# Design review: a nanobody against a bacterial DUF4258 domain-containing protein

Target sequence: MRIKFSRHAKRRAKLYRLSLLAIENVLKKENLSLGKHEIVEEMEGQKFPIKIVVSVEEDTVIVITAYPLKRRKKKR

Starting nanobody sequence: EVQLQASGGGLVQAGGSLRLSCAASRSLSRMSTEGWYRQAPGKQRELVASINFFGSTNYPDSVKGRFAISRDNAENTVYLQMNSLKPEDTAVYYCNTVSLRGEDFWGQGTQVTVSS

Structure prediction before any mutation:
């Protein structure tokens, strides 16, 4: 099974200074079924848990996005 | 449908080793997880080793460092290397695979008996 990053996921990883290799290592520990999954993981060197959104299709895991879970402030 | 055939069980002295094999009737390429479970008389079936799609393995503390699961995708076979066997490891051992759709397939058990 291959892991591929979407262009959006690569941009988000760069924005939040998330290692693509670290994201891959998290995903390789999961027992993933076909379809969409959200994985929340505390990653070494990160202050907040990281949400990783993937879509599993046949023999490929596509990383759609990844970002830290921070407390949101309400907007006016 | 996937048929699983476990083999390699038997009688072994404490401290000895056995290697179990689980042959699948079809390709394991659409499977999420392969695993080995065991069940002793009067006990619940318990996981002793698993290997996921990516090759990542998991073991409970009771067998960690003594048991090793491996997979040969070309041969559609999963192995369990059991070392430093103890009488407590005596059980019927079952192999299992879980499809990407979450379907469980189970093999028939193979008896492992560890004498002191």
């Amino acid at each position: 099974m291959r892991i591929k990053f979407s262009r959006h996921a690569k941009r988000r990883a760069k924005l939040y200074r998330l290692s693509l290799l670290a994201i891959e290592n998290v995903l390789k520990k999961e027992n993933l079924s076909l379809g969409k999954h959200e994985i929340v993981e505390e990653m070494e060197g990160q202050k907040f848990p990281i949400k990783i959104v993937v879509s599993v299709e046949e023999d490929t895991v596509i990383v759609i996005t990844a970002y830290p879970l921070k407390r949101r402030k309400k907007k006016r | 449908e996937v048929q699983l055939q476990a083999s390699g069980g038997g009688l072994v002295q404490a401290g000895g080793s056995l290697r179990l094999s689980c042959a699948a009737s079809r390709s394991l390429s659409r499977m999420s997880t392969e695993g080995w479970y065991r069940q002793a008389p009067g006990k619940q079936r318990e996981l002793v080793a698993s290997i996921n799609f990516f090759g990542s393995t998991n073991y409970p503390d009771s067998v960690k460092g003594r048991f090793a699961i491996s997979r040969d995708n070309a041969e559609n076979t999963v192995y369990l290397q059991m070392n430093s066997l103890k009488p407590e490891d005596t059980a019927v051992y079952y192999c299992n695979t879980v499809s990407l759709r979450g379907e469980d397939f189970w093999g028939q058990g193979t008896q492992v008996t560890v004498s002191s």

The site on this DUF4258 protein took in M1 and the strand residue I3, the helical stretch L27 to K29, and the loop running from E30 to L34. Target E58 and D59, in another loop, and the strand residue V61 completed it. The nanobody binder approached with all three of its complementarity-determining loops, CDR1, CDR2 and CDR3.

Every structure and binding effect here came from a prediction model and is a plausible estimate, not a measurement. Residues are numbered sequentially along each chain, without an antibody numbering scheme. All replacements were in the binder, and each was made on the running best, initially the starting design.

## 1. S32W

Binder S32, in CDR1, formed a hydrogen bond to the backbone of target L32. With S32W introduced, predicted binding was looser, and the variant had no reliable pose. Tryptophan lacks the serine hydroxyl and was probably too bulky for a position so close to the target's main chain.

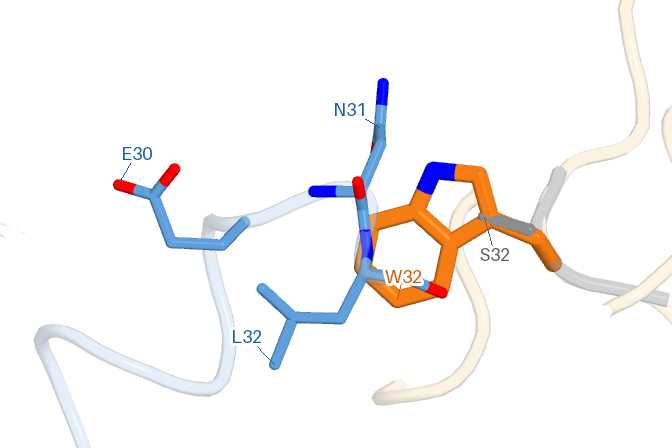
S32W overlaid on the earlier pose beside target E30, N31 and L32, with the old side chain gray, the new one orange and target residues blue. Here and below, any dashes link polar atoms that lie close in one sampled model; the description keeps to bonds found in a majority of the models.

## 2. S56G

In CDR2, binder S56 hydrogen-bonded to the backbone of target K28. In terms of predicted binding, S56G was a step backward from the running best. The model could not place this variant with confidence. Glycine leaves no side chain to meet the target, and it may also have made the loop more flexible.

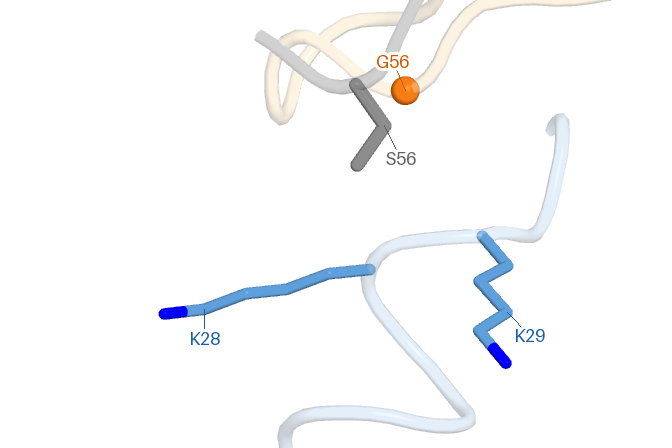
S56G shown with target K28 and K29.

## 3. N52D

Binder N52, also in CDR2, made hydrogen bonds to the backbone of both target K28 and E30. The computed verdict on N52D was destabilizing for binding, and no dependable pose emerged. Aspartate has nearly the shape of asparagine but no hydrogen-bond donor, so its negative charge was likely a poor match for backbone carbonyls.

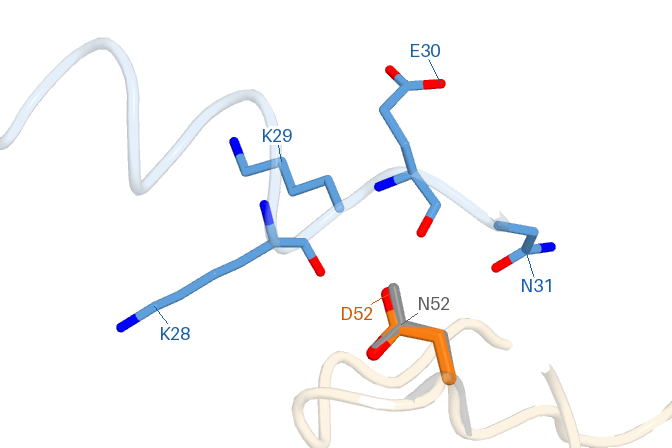
N52D laid onto the earlier pose, next to target K28 through N31.

## 4. N52T

N52T put threonine in place of the asparagine linking the binder to target K28 and E30. With the running best as the baseline, it lowered predicted affinity and left the binding mode uncertain. Threonine can donate a hydrogen bond, but its shorter, branched side chain probably could not reach both backbone partners.

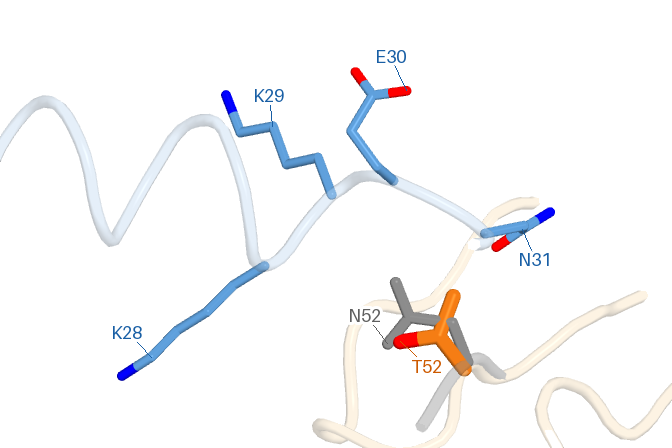
N52T superimposed on the earlier pose, with target K28 through N31.

## 5. R30S

Binder R30, in CDR1, had no consistent contact with the target in the starting design. When R30S was introduced, modelled binding loosened and the complex could not be positioned reliably. The starting contacts did not explain this, although the arginine's charge may have helped near a site containing acidic residues.

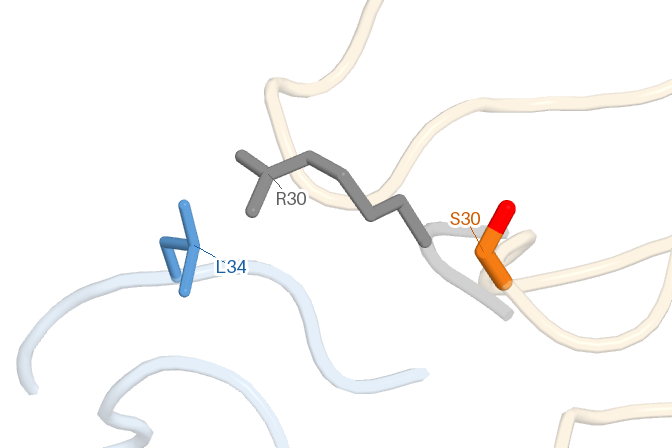
R30S shown with target L34.

## 6. L100I

In CDR3, binder L100 lay against target M1 and L34, and its backbone hydrogen-bonded to that of L34. L100I was predicted to be a step down from the running best, with no trustworthy pose. Isoleucine is just as large and nonpolar but branches closer to the main chain, which may have disturbed both the packing and the backbone pairing.

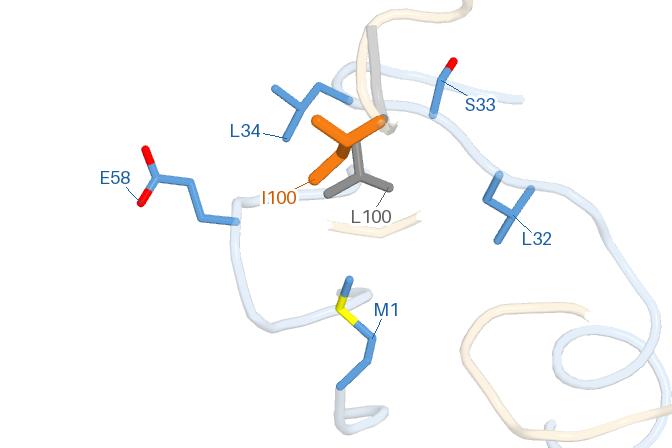
L100I among target M1, L32, S33, L34 and E58.

## 7. F53D

Binder F53, in CDR2, rested on target M1. F53D was computed to destabilize binding, and the model did not settle on an arrangement for the complex. A short, charged side chain probably made a poor partner for methionine, and nearby acidic target residues may have repelled it.

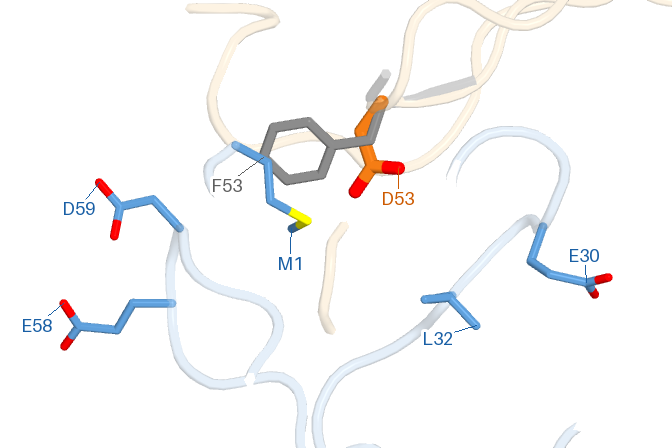
F53D overlaid on the earlier pose, with target M1, E30, L32, E58 and D59.

## 8. N52K

N52K exchanged the binder amide that bonded to the backbone of target K28 and E30 for a long, positively charged side chain. Predicted affinity fell below the baseline, and the pose became unreliable. Lysine has hydrogens to donate, but it probably carried them too far out to reproduce the asparagine's bonds.

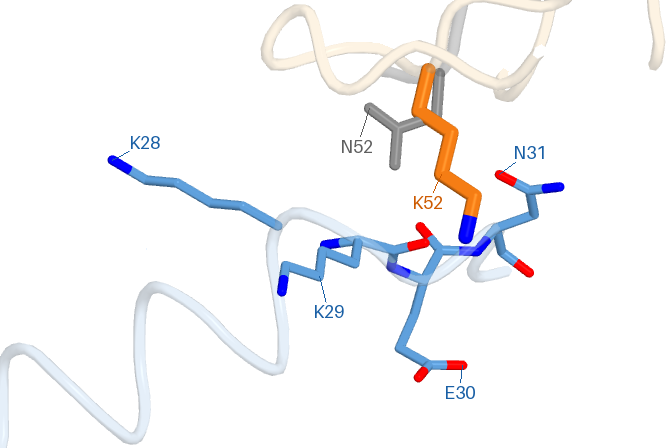
N52K placed on the earlier pose beside target K28 through N31.

## 9. S56Y

S56Y replaced the binder serine that hydrogen-bonded to the backbone of target K28. Predicted binding tightened, and this variant became the running best.

Y56 packed against target K29, and the hydrogen bond to K28 was gone. An aromatic ring can lie along the nonpolar stem of a lysine, and that contact apparently more than repaid the lost bond. Taken with S56G, this suggested that the position needed a side chain that engaged the target, though not necessarily through a hydrogen bond.

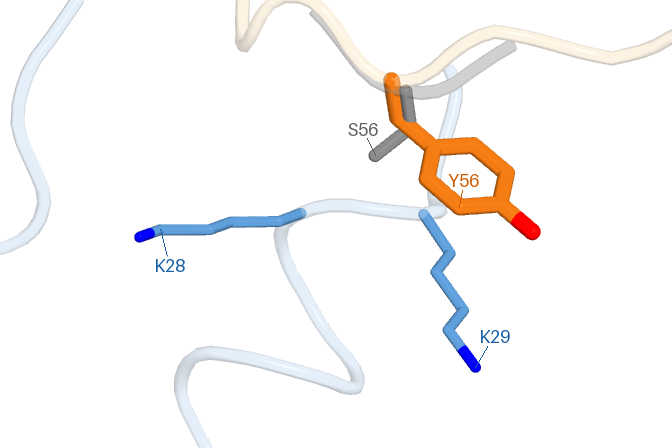
S56Y next to target K28 and K29.

## 10. F53I

On the design now carrying Y56, F53I changed the binder residue that lay against target M1. In terms of predicted binding, it was an improvement over the running best and was carried forward.

I53 still packed on M1, so no new partner accounted for the gain. The smaller, branched side chain may simply have fitted better. Alongside F53D, the result pointed to a preference for a nonpolar residue, with no need for a ring.

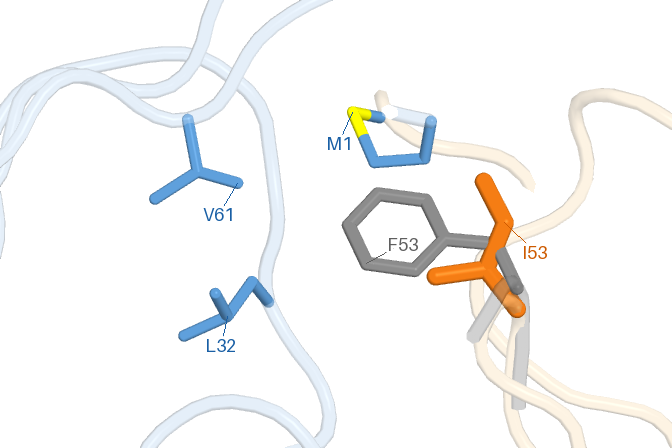
F53I with target M1, L32 and V61.

## 11. S99T

Binder S99, in CDR3, made no lasting contact with the target. The computed verdict on S99T, made on the F53I/S56Y design, was strongly destabilizing for binding. T99 had no steady target contact either, leaving the loss unexplained at the interface. One possibility was that the extra methyl group shifted the loop that presented binder L100.

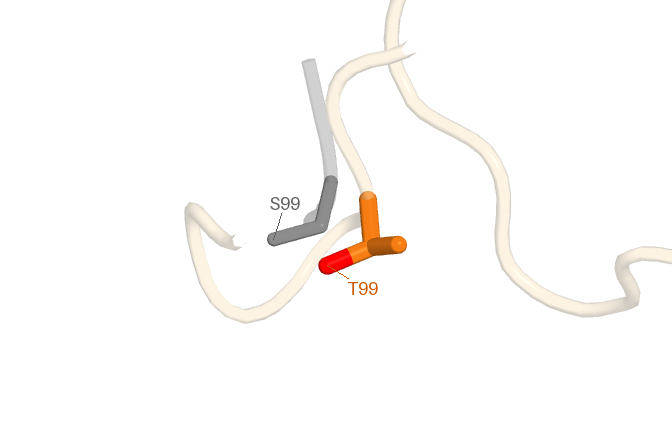
S99T, with no target residue close enough to be drawn.

## 12. F54N

In the running best, binder F54 of CDR2 packed against target M1, I3 and K28. Against that baseline, F54N sharply lowered predicted affinity and yielded no credible pose. A small polar amide was unlikely to replace a broad ring spanning two hydrophobic residues and a lysine.

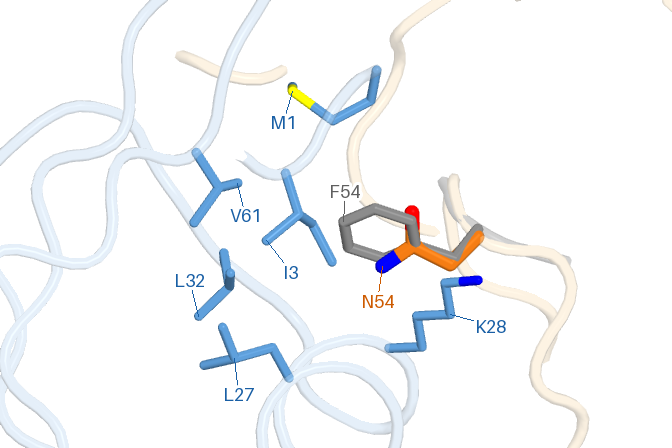
F54N laid onto the earlier pose among target M1, I3, L27, K28, L32 and V61.

## 13. R101G

Binder R101, in CDR3, only grazed target L34 and E58 at this stage. With R101G introduced, predicted binding was looser. G101 kept a marginal contact with L34 but none with E58. The arginine may have offered some attraction to that glutamate, or glycine may have made the loop too mobile.

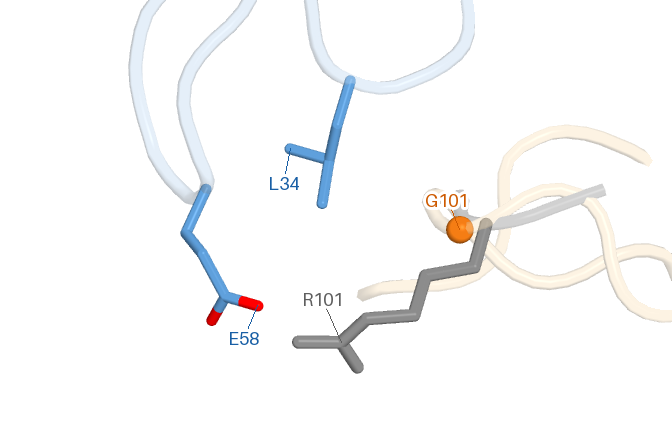
R101G near target L34 and E58.

## 14. N52E

Binder N52 still held the backbone of target K28 and E30 in the running best. N52E was a large step backward in predicted binding, and the model found no convincing placement. Like aspartate, glutamate brought a negative charge and no donor, and its extra length probably added to the mismatch.

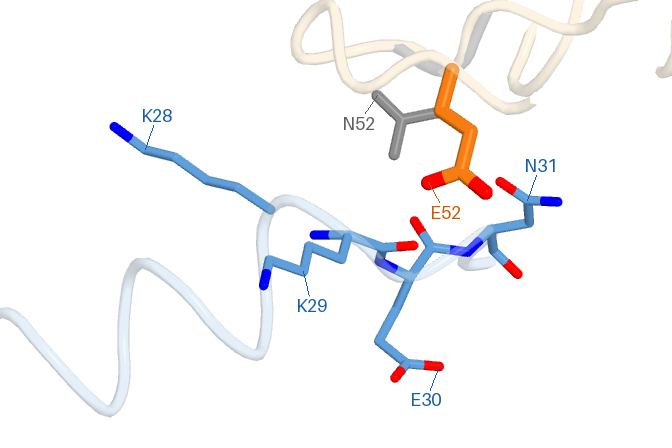
N52E overlaid on the earlier pose, with target K28 through N31.

## 15. F54Q

F54Q put glutamine where the binder's phenylalanine met target M1, I3 and K28. It was computed to be highly destabilizing for binding, with no well-defined pose. Glutamine reaches farther than asparagine, but it presumably still lacked the flat nonpolar face that suited this patch.

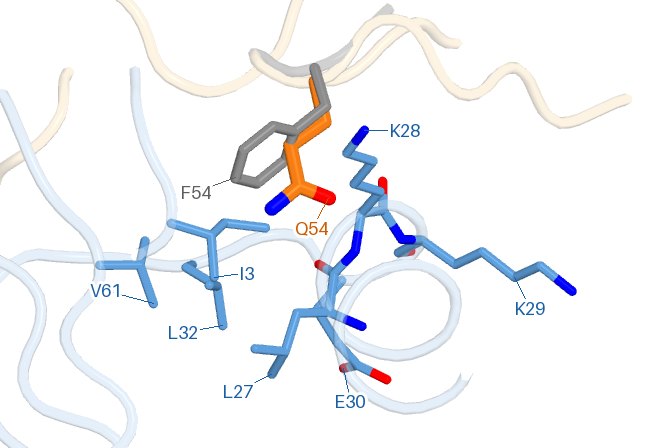
F54Q superimposed on the earlier pose, with target residues including I3, L27, K28 and V61.

## 16. F54L

F54L placed an aliphatic side chain at the same binder position, in place of the ring touching target M1, I3 and K28. Predicted affinity dropped far below the baseline, and the pose was again uncertain. Hydrophobicity alone therefore seemed insufficient: the size or flatness of phenylalanine probably mattered too.

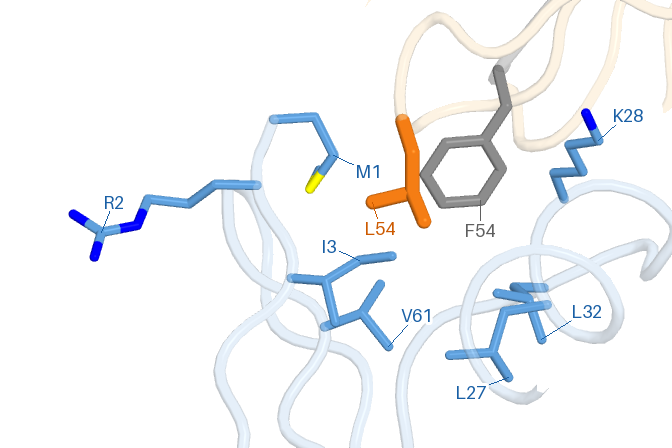
F54L beside target residues including M1, I3, L27 and K28.

## 17. T33H

In the running best, binder T33 of CDR1 sat against target N31. Introducing T33H gave tighter predicted binding, and it joined F53I and S56Y in the new running best.

H33 packed on the same target residue, so the contacts alone did not reveal the cause. Its flat, polar ring may have covered the asparagine more fully than threonine did while remaining comfortable near water.

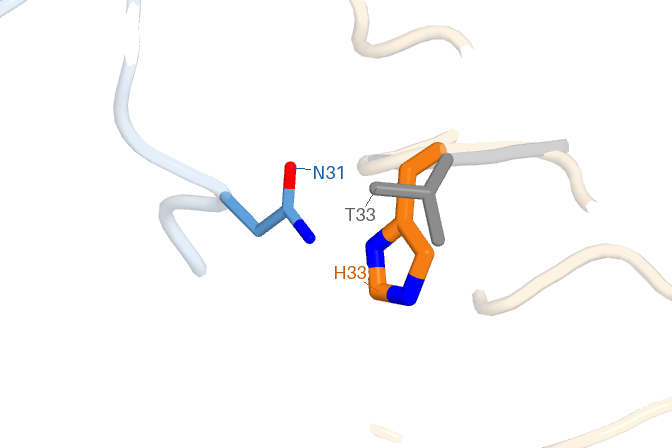
T33H next to target N31.

## 18. N52L

On the T33H/F53I/S56Y design, N52L replaced the binder's link to the backbone of target K28 and E30. Predicted binding fell far behind the running best, and no reliable pose was obtained. Leucine is close to asparagine in size but has no polar side-chain atoms, so it likely left those backbone groups without partners.

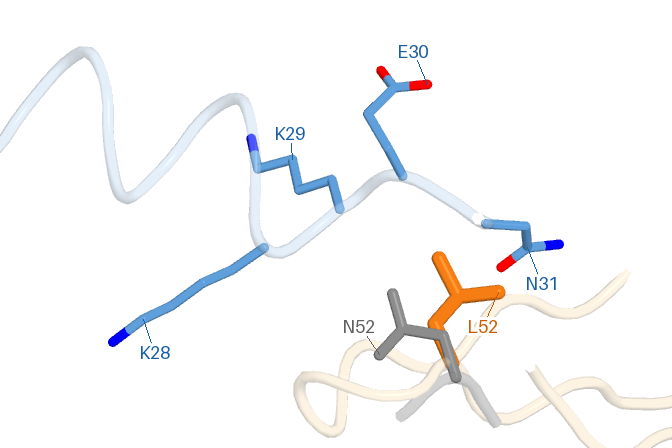
N52L laid onto the earlier pose beside target K28 through N31.

## 19. F54S

F54S substituted serine for the binder ring that covered target M1, I3 and K28. The computed verdict was a severe destabilization of binding, and the complex could not be modelled with confidence. Serine probably left most of the patch uncovered, consistent with the other replacements here, all of which were smaller than phenylalanine and lacked its ring.

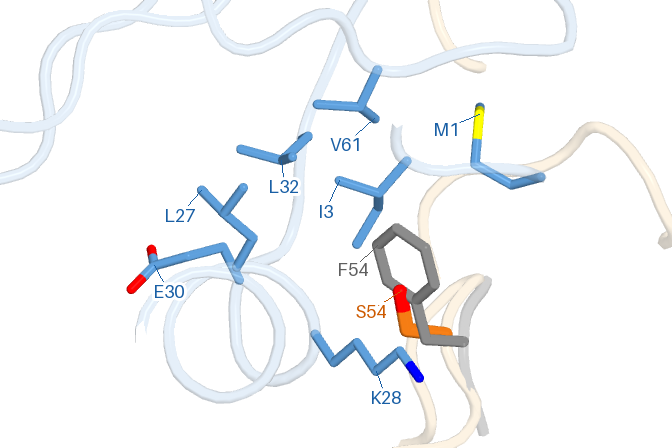
F54S overlaid on the earlier pose, with target residues including M1, I3, L27 and K28.

## The final design

The best design overall carried T33H/F53I/S56Y. It was predicted to bind far better than the starting nanobody, and its interface was modelled with confidence.

Final nanobody sequence: EVQLQASGGGLVQAGGSLRLSCAASRSLSRMSHEGWYRQAPGKQRELVASINIFGYTNYPDSVKGRFAISRDNAENTVYLQMNSLKPEDTAVYYCNTVSLRGEDFWGQGTQVTVSS

Binder R30, which had no steady partner at the outset, now hydrogen-bonded to the backbone of target E58 and packed against D59. This hinted at a role for the arginine, though it did not establish why R30S had fared worse on the starting design.

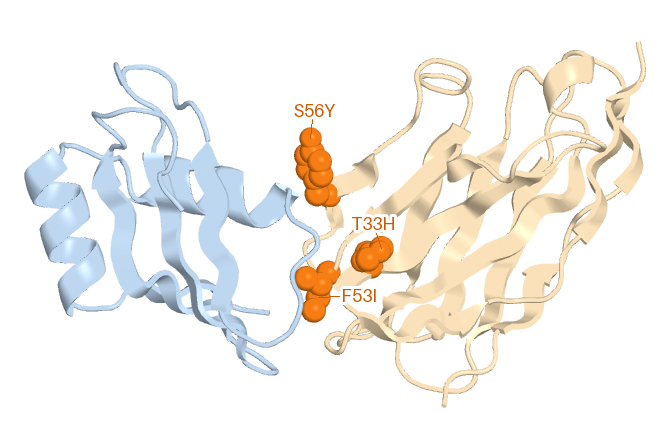
The whole final complex, with the target pale blue, the binder pale orange and the side chains that differ from the start as orange spheres.

## What this target wants from a binder

The predictions favored hydrogen bonds to the target's backbone along K28 to L34, combined with nonpolar packing around target M1. Binder N52 bonded to target K28 and E30, and seemed to need a compact, neutral amide: acidic, basic, hydroxyl-bearing and nonpolar replacements all weakened predicted binding. Binder F54 covered target M1, I3 and K28, and neither polar residues nor leucine could stand in for its ring. Binder S32 supplied a small hydroxyl to the backbone of target L32, while binder L100 both packed on target M1 and L34 and paired with the L34 backbone.

The predicted gains came at positions next to these anchors. The models preferred a branched nonpolar isoleucine at binder 53 against target M1, a tyrosine at binder 56 against target K29, and a histidine at binder 33 against target N31.

In the binder, the predictions argued against great bulk at 32, a negative charge at 53, glycine at 56 or 101, and branching next to the backbone at 99 or 100. They also favored keeping R30, S99 and R101, whose replacement weakened computed binding even when they showed little or no contact with the target.